# Tuning a nanobody against a DUF3958 domain-containing protein

The helical site on this DUF3958 domain-containing protein mixes many glutamates with a few leucines and other nonpolar residues. A binder must cover the greasy surfaces without stripping water from carboxylates that then have no partner. Every structure and outcome here is computed, and none comes from a binding measurement.

Target sequence: MSQEIEKRISQCNQKLRNIFEEQNENRIALQNQERAEVSFHEWKNRSNRLFNRILETWHGDKEVFHLFTNMRQEIGQYERKLTFELENEKETLLKEKRHLSEKENDLSYEQQQLQREANT

Starting nanobody: QVQLQESGGGLVMTGGSLRLSCAVSGRISSHLAMAWFRQAPGKEREFVSGMRGRDGSTYSADSVKDRFTISRDKTKNTVYLQMNSLKPEDTAVYYCAAVYGGLLFLLGLEEAYDYWGQGTQVTVSS

Co-folded model of the target and the binder:
């Protein structure tokens, strides 16, 4: 096996190890994305229950009603912003997952071809 | 399997400055969110400052946001907390924390972080 072919195989294997590390990090990040989605859903439910309890208790008081209606509007804007952030991060992680799989396939094919060349 | 080790704590006078370091095993990747927490005696651990891994955007607790700055050096695999205008109420054990993924709205939640350092003591005297 020539030194040049051996070096190229070594470089290819190092790139594959780096891809595997990135794939593992991506996998964990997707798990944490799921945890974040659950936490956000629970937060929204708690917010809605609290709002409904306040309205039921104080719905006859005009000043209290306007205060909490304004708060609900501000919270709604925040909820939409966080929904957008969660969706964007998920899209990014899924695109990355596909991209890393493609890189792994390409490098695995290259590694296989170099190994064949070394054996001839 | 990130390992974190803090350093740079110590005794400093009110109004002084201190820079904490957090050495990260392996590499600081775009997936790794980092944060600093602190725990004063008899109190719950609280968020200080955090950094999203993907774009380096930062978020700090209101009590410190004009005085403390989180930063990172990927070539040294190190995260920093620059603390200026220190006050006695900043006295605490400071912890470095990390997690893969870390969404911005979760940066303030202790439960969001999977990896923790041992802590470094910061004492601010009058």
């Amino acid at each position: 096996m020539s030194q040049e072919i051996e070096k190229r195989i070594s470089q290819c294997n190092q790139k594959l190890r780096n891809i595997f590390e990135e794939q593992n990090e991506n996998r964990i990040a997707l798990q944490n994305q799921e945890r974040a989605e659950v936490s956000f859903h629970e937060w929204k439910n708690r917010s809605n229950r609290l709002f409904n309890r306040i309205l039921e208790t104080w719905h006859g008081d005009k000043e209290v009603f306007h205060l909490f209606t304004n708060m609900r509007q501000e919270i709604g804007q925040y909820e939409r912003k966080l929904t957008f952030e969660l969706e964007n991060e998920k899209e990014t992680l899924l695109k990355e997952k596909r991209h890393l799989s493609e890189k792994e396939n390409d490098l695995s094919y290259e590694q296989q071809q170099l190994q064949r060349e070394a054996n001839t | 399997q990130v390992q974190l080790q803090e350093s740079g704590g110590g005794l400093v006078m009110t109004g002084g400055s201190l820079r904490l370091s957090c050495a990260v095993s392996g590499r600081i990747s775009s997936h790794l969110a980092m944060a600093w927490f602190r725990q004063a005696p008899g109190k719950e651990r609280e968020f200080v400052s955090g950094m999203r891994g993907r774009d380096g955007s930062t978020y700090s607790a209101d009590s410190v946001k004009d005085r403390f700055t989180i930063s990172r050096d990927k070539t040294k695999n190190t995260v920093y907390l620059q603390m200026n205008s220190l006050k006695p109420e900043d006295t605490a054990v400071y912890y470095c924390a990390a997690v893969y993924g870390g969404l911005l709205f979760l940066l303030g939640l202790e439960e969001a972080y999977d990896y923790w350092g041992q802590g470094t003591q910061v004492t601010v005297s009058s």

Numbering is sequential along each chain, not by an antibody scheme. Each variant is built on the running best and compared with it, and mutations carry forward only where stated.

## F105M

F105M in CDR3 leaves predicted binding essentially unchanged. Phe105 rests on target Leu82 and Leu86, whereas methionine lies against Tyr78, Lys81 and Leu82. One nonpolar contact apparently substitutes for another.

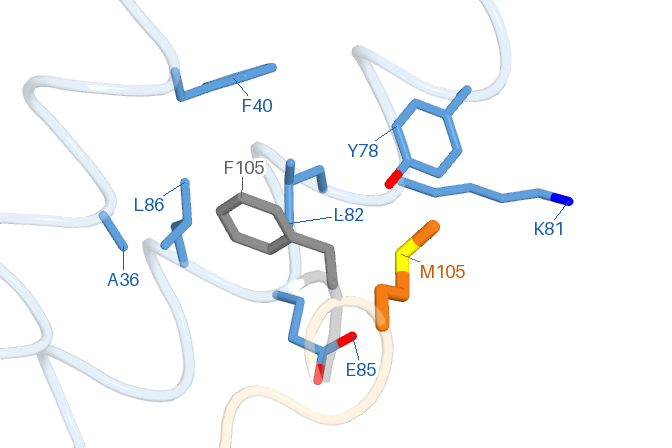
F105M near target Tyr78, Lys81, Leu82 and Leu86, with the old side chain gray, the new one orange and target residues blue. In every panel, a dashed line is a polar contact in that particular model; the discussion ignores those that don't recur across predictions.

## R54L

R54L in CDR2 is predicted to be harmful. Arg54 forms a salt bridge with target Glu89 and leans on Thr92. Leucine cannot pair with the charge and only grazes Thr92, which probably explains the loss.

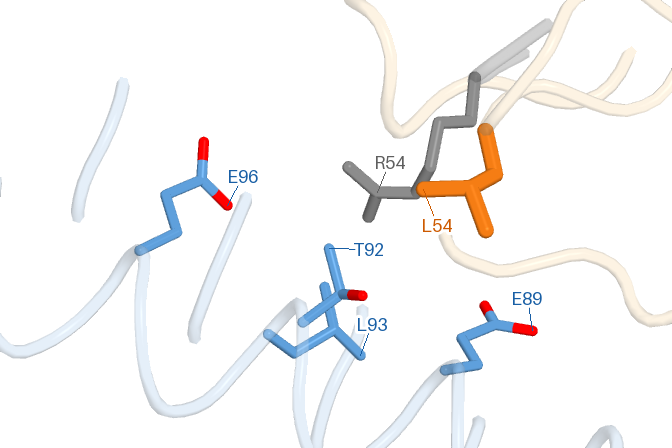
R54L near target Glu89 and Thr92.

## Y100H+G101D+E111I

The CDR3 variant Y100H+G101D+E111I greatly underperforms in silico. Beforehand, Tyr100 covers target Glu25 and Ile28 and makes a backbone hydrogen bond to Asn32, Gly101 brushes target Ala29 and Glu89, and Glu111 has no stable contact. Aspartate might repel Glu89, but the variant cannot be placed reliably and the cause stays open.

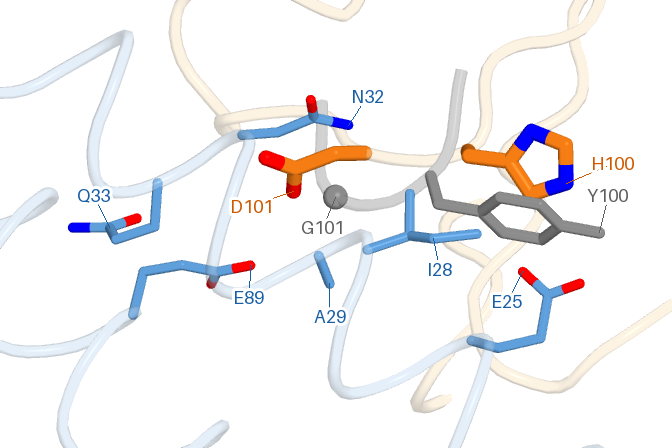
Y100H and G101D near target Glu25, Ile28, Asn32 and Glu89.

## L107I

L107I in CDR3 is predicted to be harmless. Neither side chain steadily touches the target. Binder Arg52 loses its salt bridge to target Glu89, and binder Leu103 its packing on Leu86 and Glu89, at no evident cost.

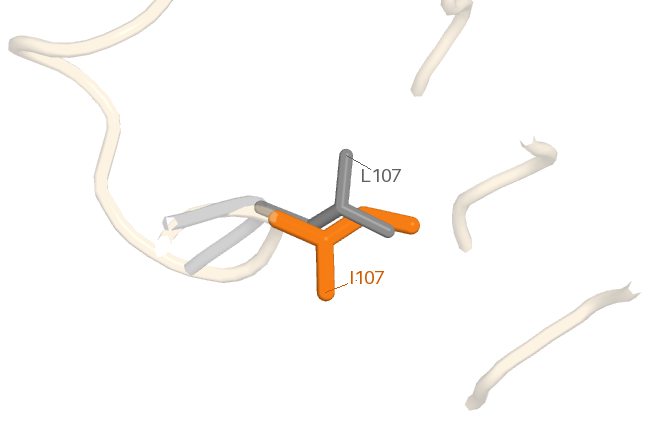
L107I, with no target residue close enough to draw.

## D114G

With D114G in CDR3, predicted binding is reduced. The salt bridge to target Arg35 disappears, as do the hydrogen bond from binder His31 to target Glu25 and the contact of binder Phe105 with Leu86. The missing charge or a more flexible loop could be responsible.

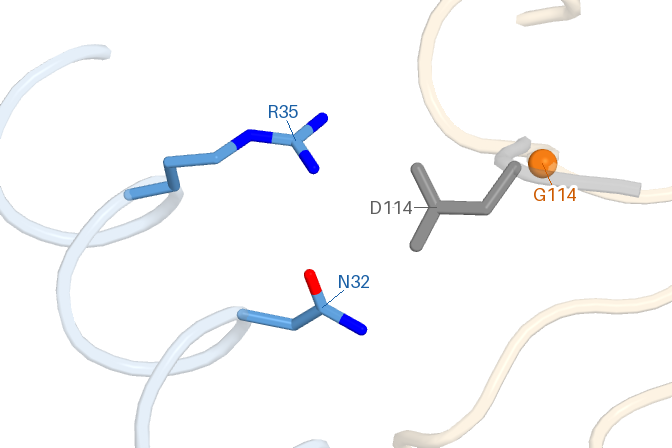
D114G near target Asn32 and Arg35.

## R54W

The R54W variant is expected to be a weaker binder. Tryptophan lies against target Thr92 and Leu93 but gives up the Glu89 salt bridge, and binder His31 loses its bond to Glu25. Together with R54L, this suggests that nonpolar bulk cannot replace the charge.

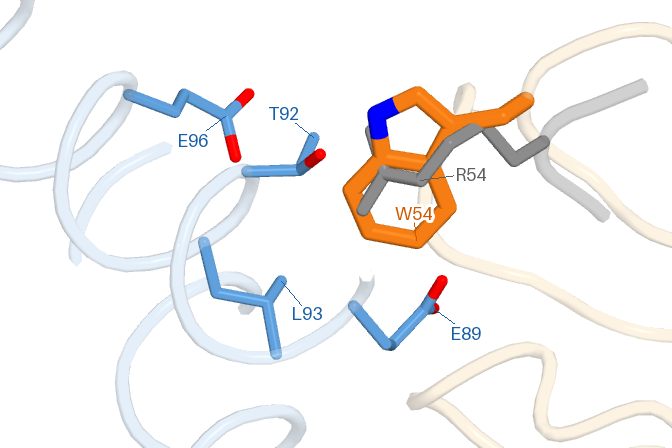
R54W near target Glu89, Thr92 and Leu93.

## V99Y

V99Y in CDR3 improves predicted binding and joins the running best. Like valine, tyrosine only skims target Asn32, so the benefit may come from repositioning the loops. Binder Arg27 gains a salt bridge to target Glu21, while binder Leu103 and Leu104 engage Glu85 through packing and a backbone hydrogen bond, respectively. Binder Arg52 lets go of Glu89.

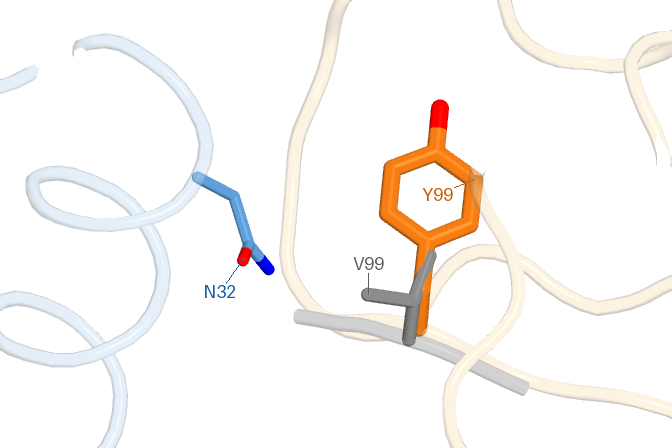
V99Y beside target Asn32.

## R27N+L103K+D114Q

R27N+L103K+D114Q is predicted to bind far worse, and no dependable complex emerges. It removes the charges that pair CDR1 Arg27 with target Glu21 and Glu25, and binder Asp114 with Arg35. It also puts a charge where Leu103 nestles among target Glu85, Leu86 and Glu89. Any of these could contribute.

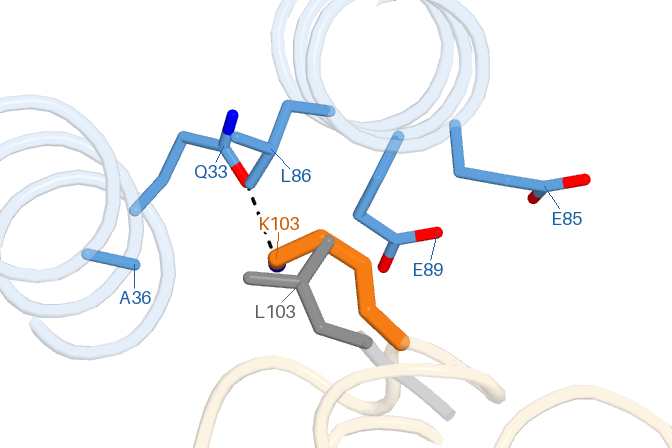
L103K near target Glu85, Leu86 and Glu89.

## R54K+G101L+E111K

Predicted binding is sharply reduced by R54K+G101L+E111K, and the binder's placement becomes uncertain. Lys54 retains the charge that faced target Glu89, and binder Glu111 has no steady contact to lose. Crowding where Gly101 approached target Ala29 and Glu89 is plausible, but that mutation is not isolated.

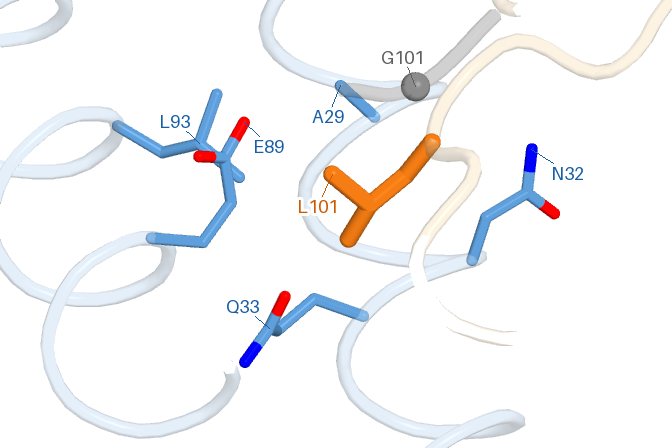
G101L near target Ala29 and Glu89.

## H31Y+Y100G+L103F

H31Y+Y100G+L103F underperforms in silico by a wide margin. In the running best, CDR1 His31 hydrogen-bonds to target Glu25 and Glu96, Tyr100 covers target Glu25, Ile28 and Ala29, and Leu103 sits against target Leu86 and its neighbours. The variant deletes one ring and enlarges two side chains, but without a credible pose their effects cannot be traced.

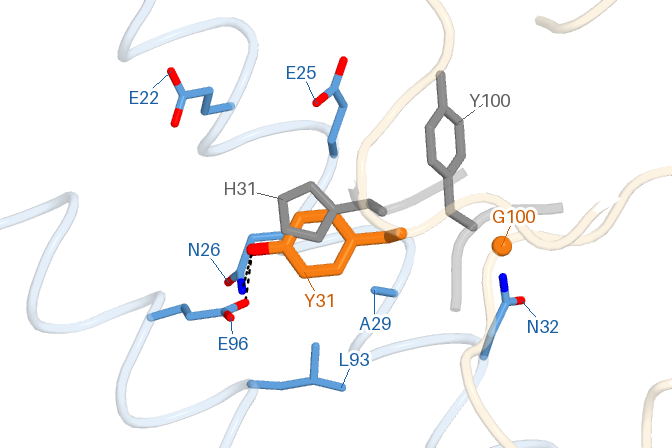
H31Y and Y100G near target Glu25, Ala29 and Glu96.

## F105R

F105R is predicted to bind worse. Phe105 now contacts target Leu82, Glu85 and Leu86. Arginine keeps the backbone hydrogen bond to Glu85 and adds a salt bridge there, but leaves Leu86 and approaches the positive Lys81. Repulsion and lost nonpolar contact seem to outweigh the new ion pair.

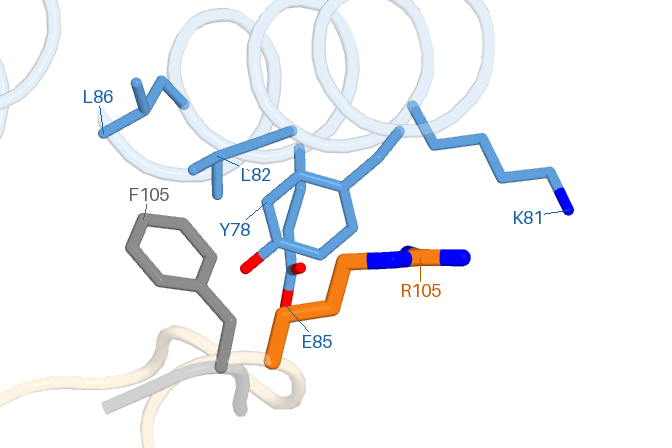
F105R near target Lys81, Leu82, Glu85 and Leu86.

## F105Y

F105Y reduces predicted binding. Tyrosine still covers target Leu82, Glu85 and Leu86, and binder Arg52 regains its Glu89 salt bridge, but the backbone bond from position 105 to Glu85 is lost. Given the methionine and arginine results, this position appears to prefer a nonpolar side chain.

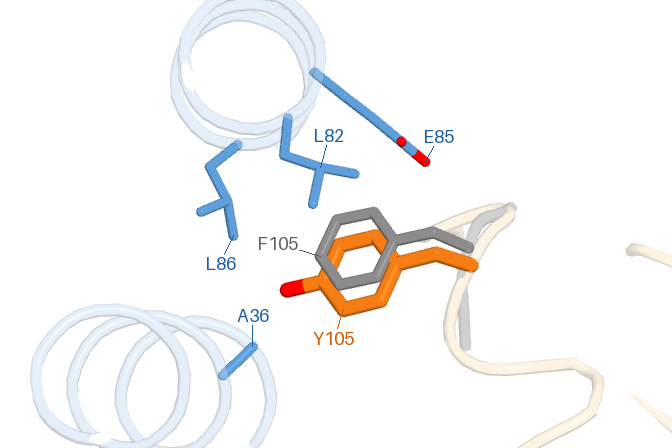
F105Y near target Leu82, Glu85 and Leu86.

## R27N+Y100S+G102Y

R27N+Y100S+G102Y is expected to give a much weaker binder, with no trustworthy pose. It removes the salt-bridging Arg27 and the ring of Tyr100, and adds bulk at CDR3 Gly102, whose backbone bonds to target Glu89. The three effects cannot be separated.

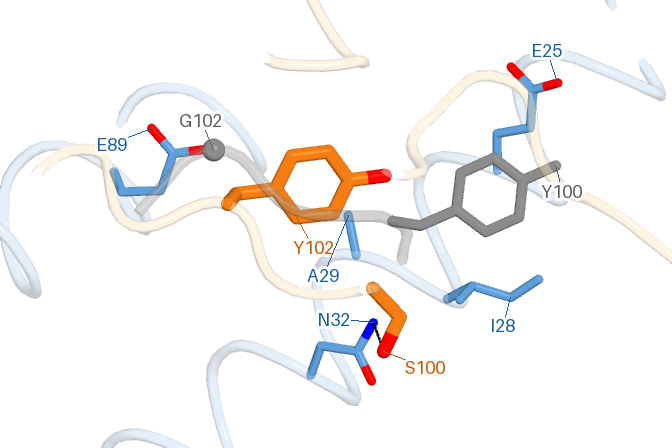
G102Y and Y100S near target Glu25, Ile28 and Glu89.

## A33L

A33L in CDR1 outperforms the running best in silico and is carried forward. Neither residue has a lasting target contact, but binder Tyr99 now settles against target Asn32. Leucine may support the neighbouring loop, although the contacts do not establish this.

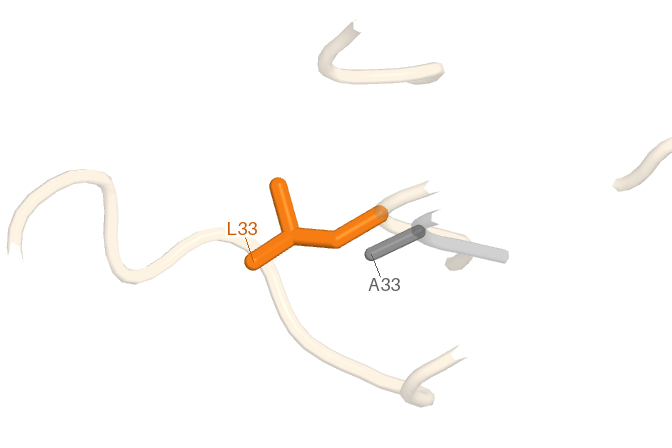
A33L, with no target residue near enough to show.

## H31R

Predicted binding is about the same with H31R, so the running best stands. Histidine's hydrogen bonds to target Glu25 and Glu96 give way to salt bridges with Glu22, Glu25 and Glu96. The cost of taking these charges out of water may offset their attraction.

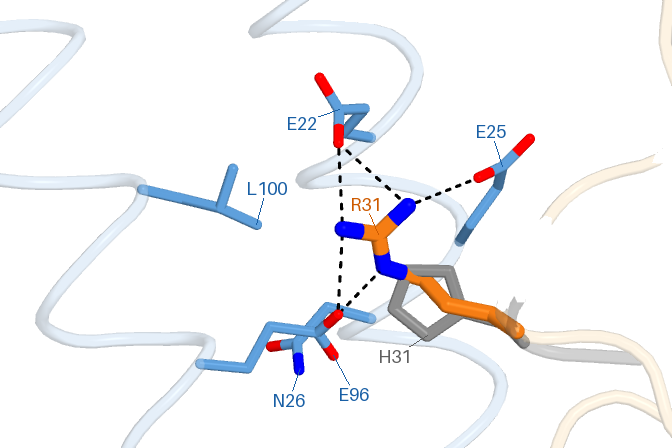
H31R near target Glu22, Glu25 and Glu96.

## H31R+G53V+Y99R

H31R+G53V+Y99R is predicted to be helpful and becomes the running best. Arg31 again bridges to target Glu22, Glu25 and Glu96. CDR2 position 53 has no steady contact before or after, Arg99 only grazes target Asn32 and Ala36 where tyrosine rested on Asn32, and binder Asp114 loses its Arg35 bridge. Since H31R alone is neutral, the gain presumably needs at least one other mutation, but the contacts do not reveal which.

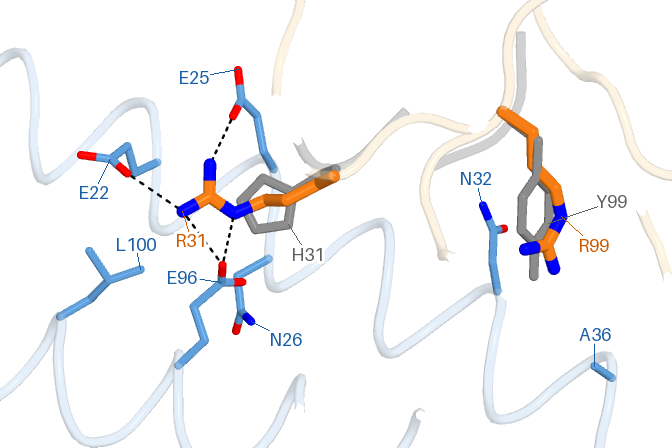
H31R and Y99R near target Glu22, Glu25, Asn32 and Glu96.

## L103I+F105Y+L106F

The CDR3 variant L103I+F105Y+L106F underperforms in silico. Ile103 loses contact with target Glu85, and Tyr105 trades target Leu86 for Lys81 and drops its backbone bond to Glu85. Phe106 meets target Ala36 more fully than leucine does, while binder Arg54 leaves Thr92. F105Y, unfavorable on its own earlier, probably contributes.

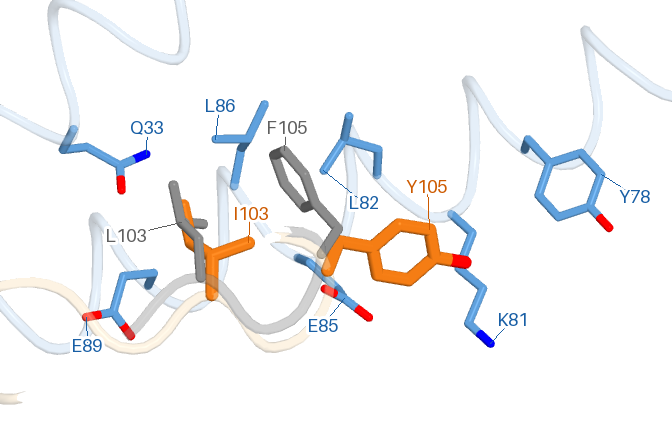
L103I and F105Y near target Lys81, Leu82, Glu85 and Leu86.

## The final design and what the target wants

The overall best carries H31R+A33L+G53V+V99R relative to the start. It is predicted to bind far better, with a confidently modelled interface.

Final sequence: QVQLQESGGGLVMTGGSLRLSCAVSGRISSRLLMAWFRQAPGKEREFVSGMRVRDGSTYSADSVKDRFTISRDKTKNTVYLQMNSLKPEDTAVYYCAARYGGLLFLLGLEEAYDYWGQGTQVTVSS

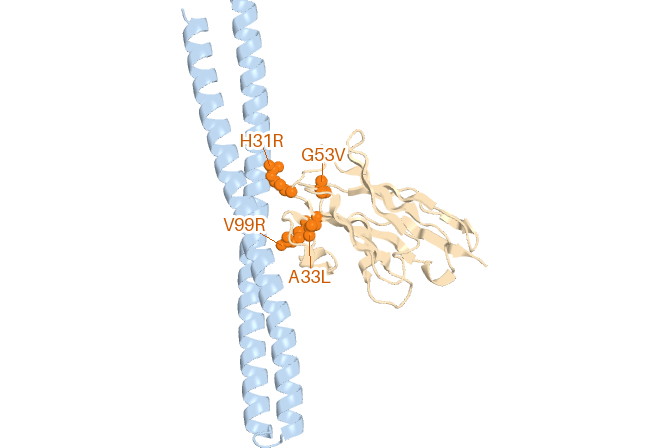
The final complex, with the target pale blue, the binder pale orange and side chains that differ from the start as orange spheres.

The predictions favor positive and hydrogen-bonding groups facing the target's glutamates. Binder Arg27 and Ser29 meet Glu25, Arg31 spans Glu22, Glu25 and Glu96, and Arg54 pairs with Glu89. Histidine serves about as well at position 31 in the one direct comparison.

In CDR3, they favor an aromatic Tyr100 over target Ile28 and Ala29, with nonpolar Leu103 and Phe105 on the patch around target Leu82 and Leu86. Binder residues 102, 104 and 105 add backbone hydrogen bonds to Glu89 or Glu85. Positions with little direct contact, such as 33 and 99, can also bring predicted gains.

The predictions disfavor hydrophobic replacements for Arg54, polar or charged side chains at 105, and glycine at 114. They also argue for keeping Tyr100, Gly101 and Gly102, though that evidence comes only from combined mutations.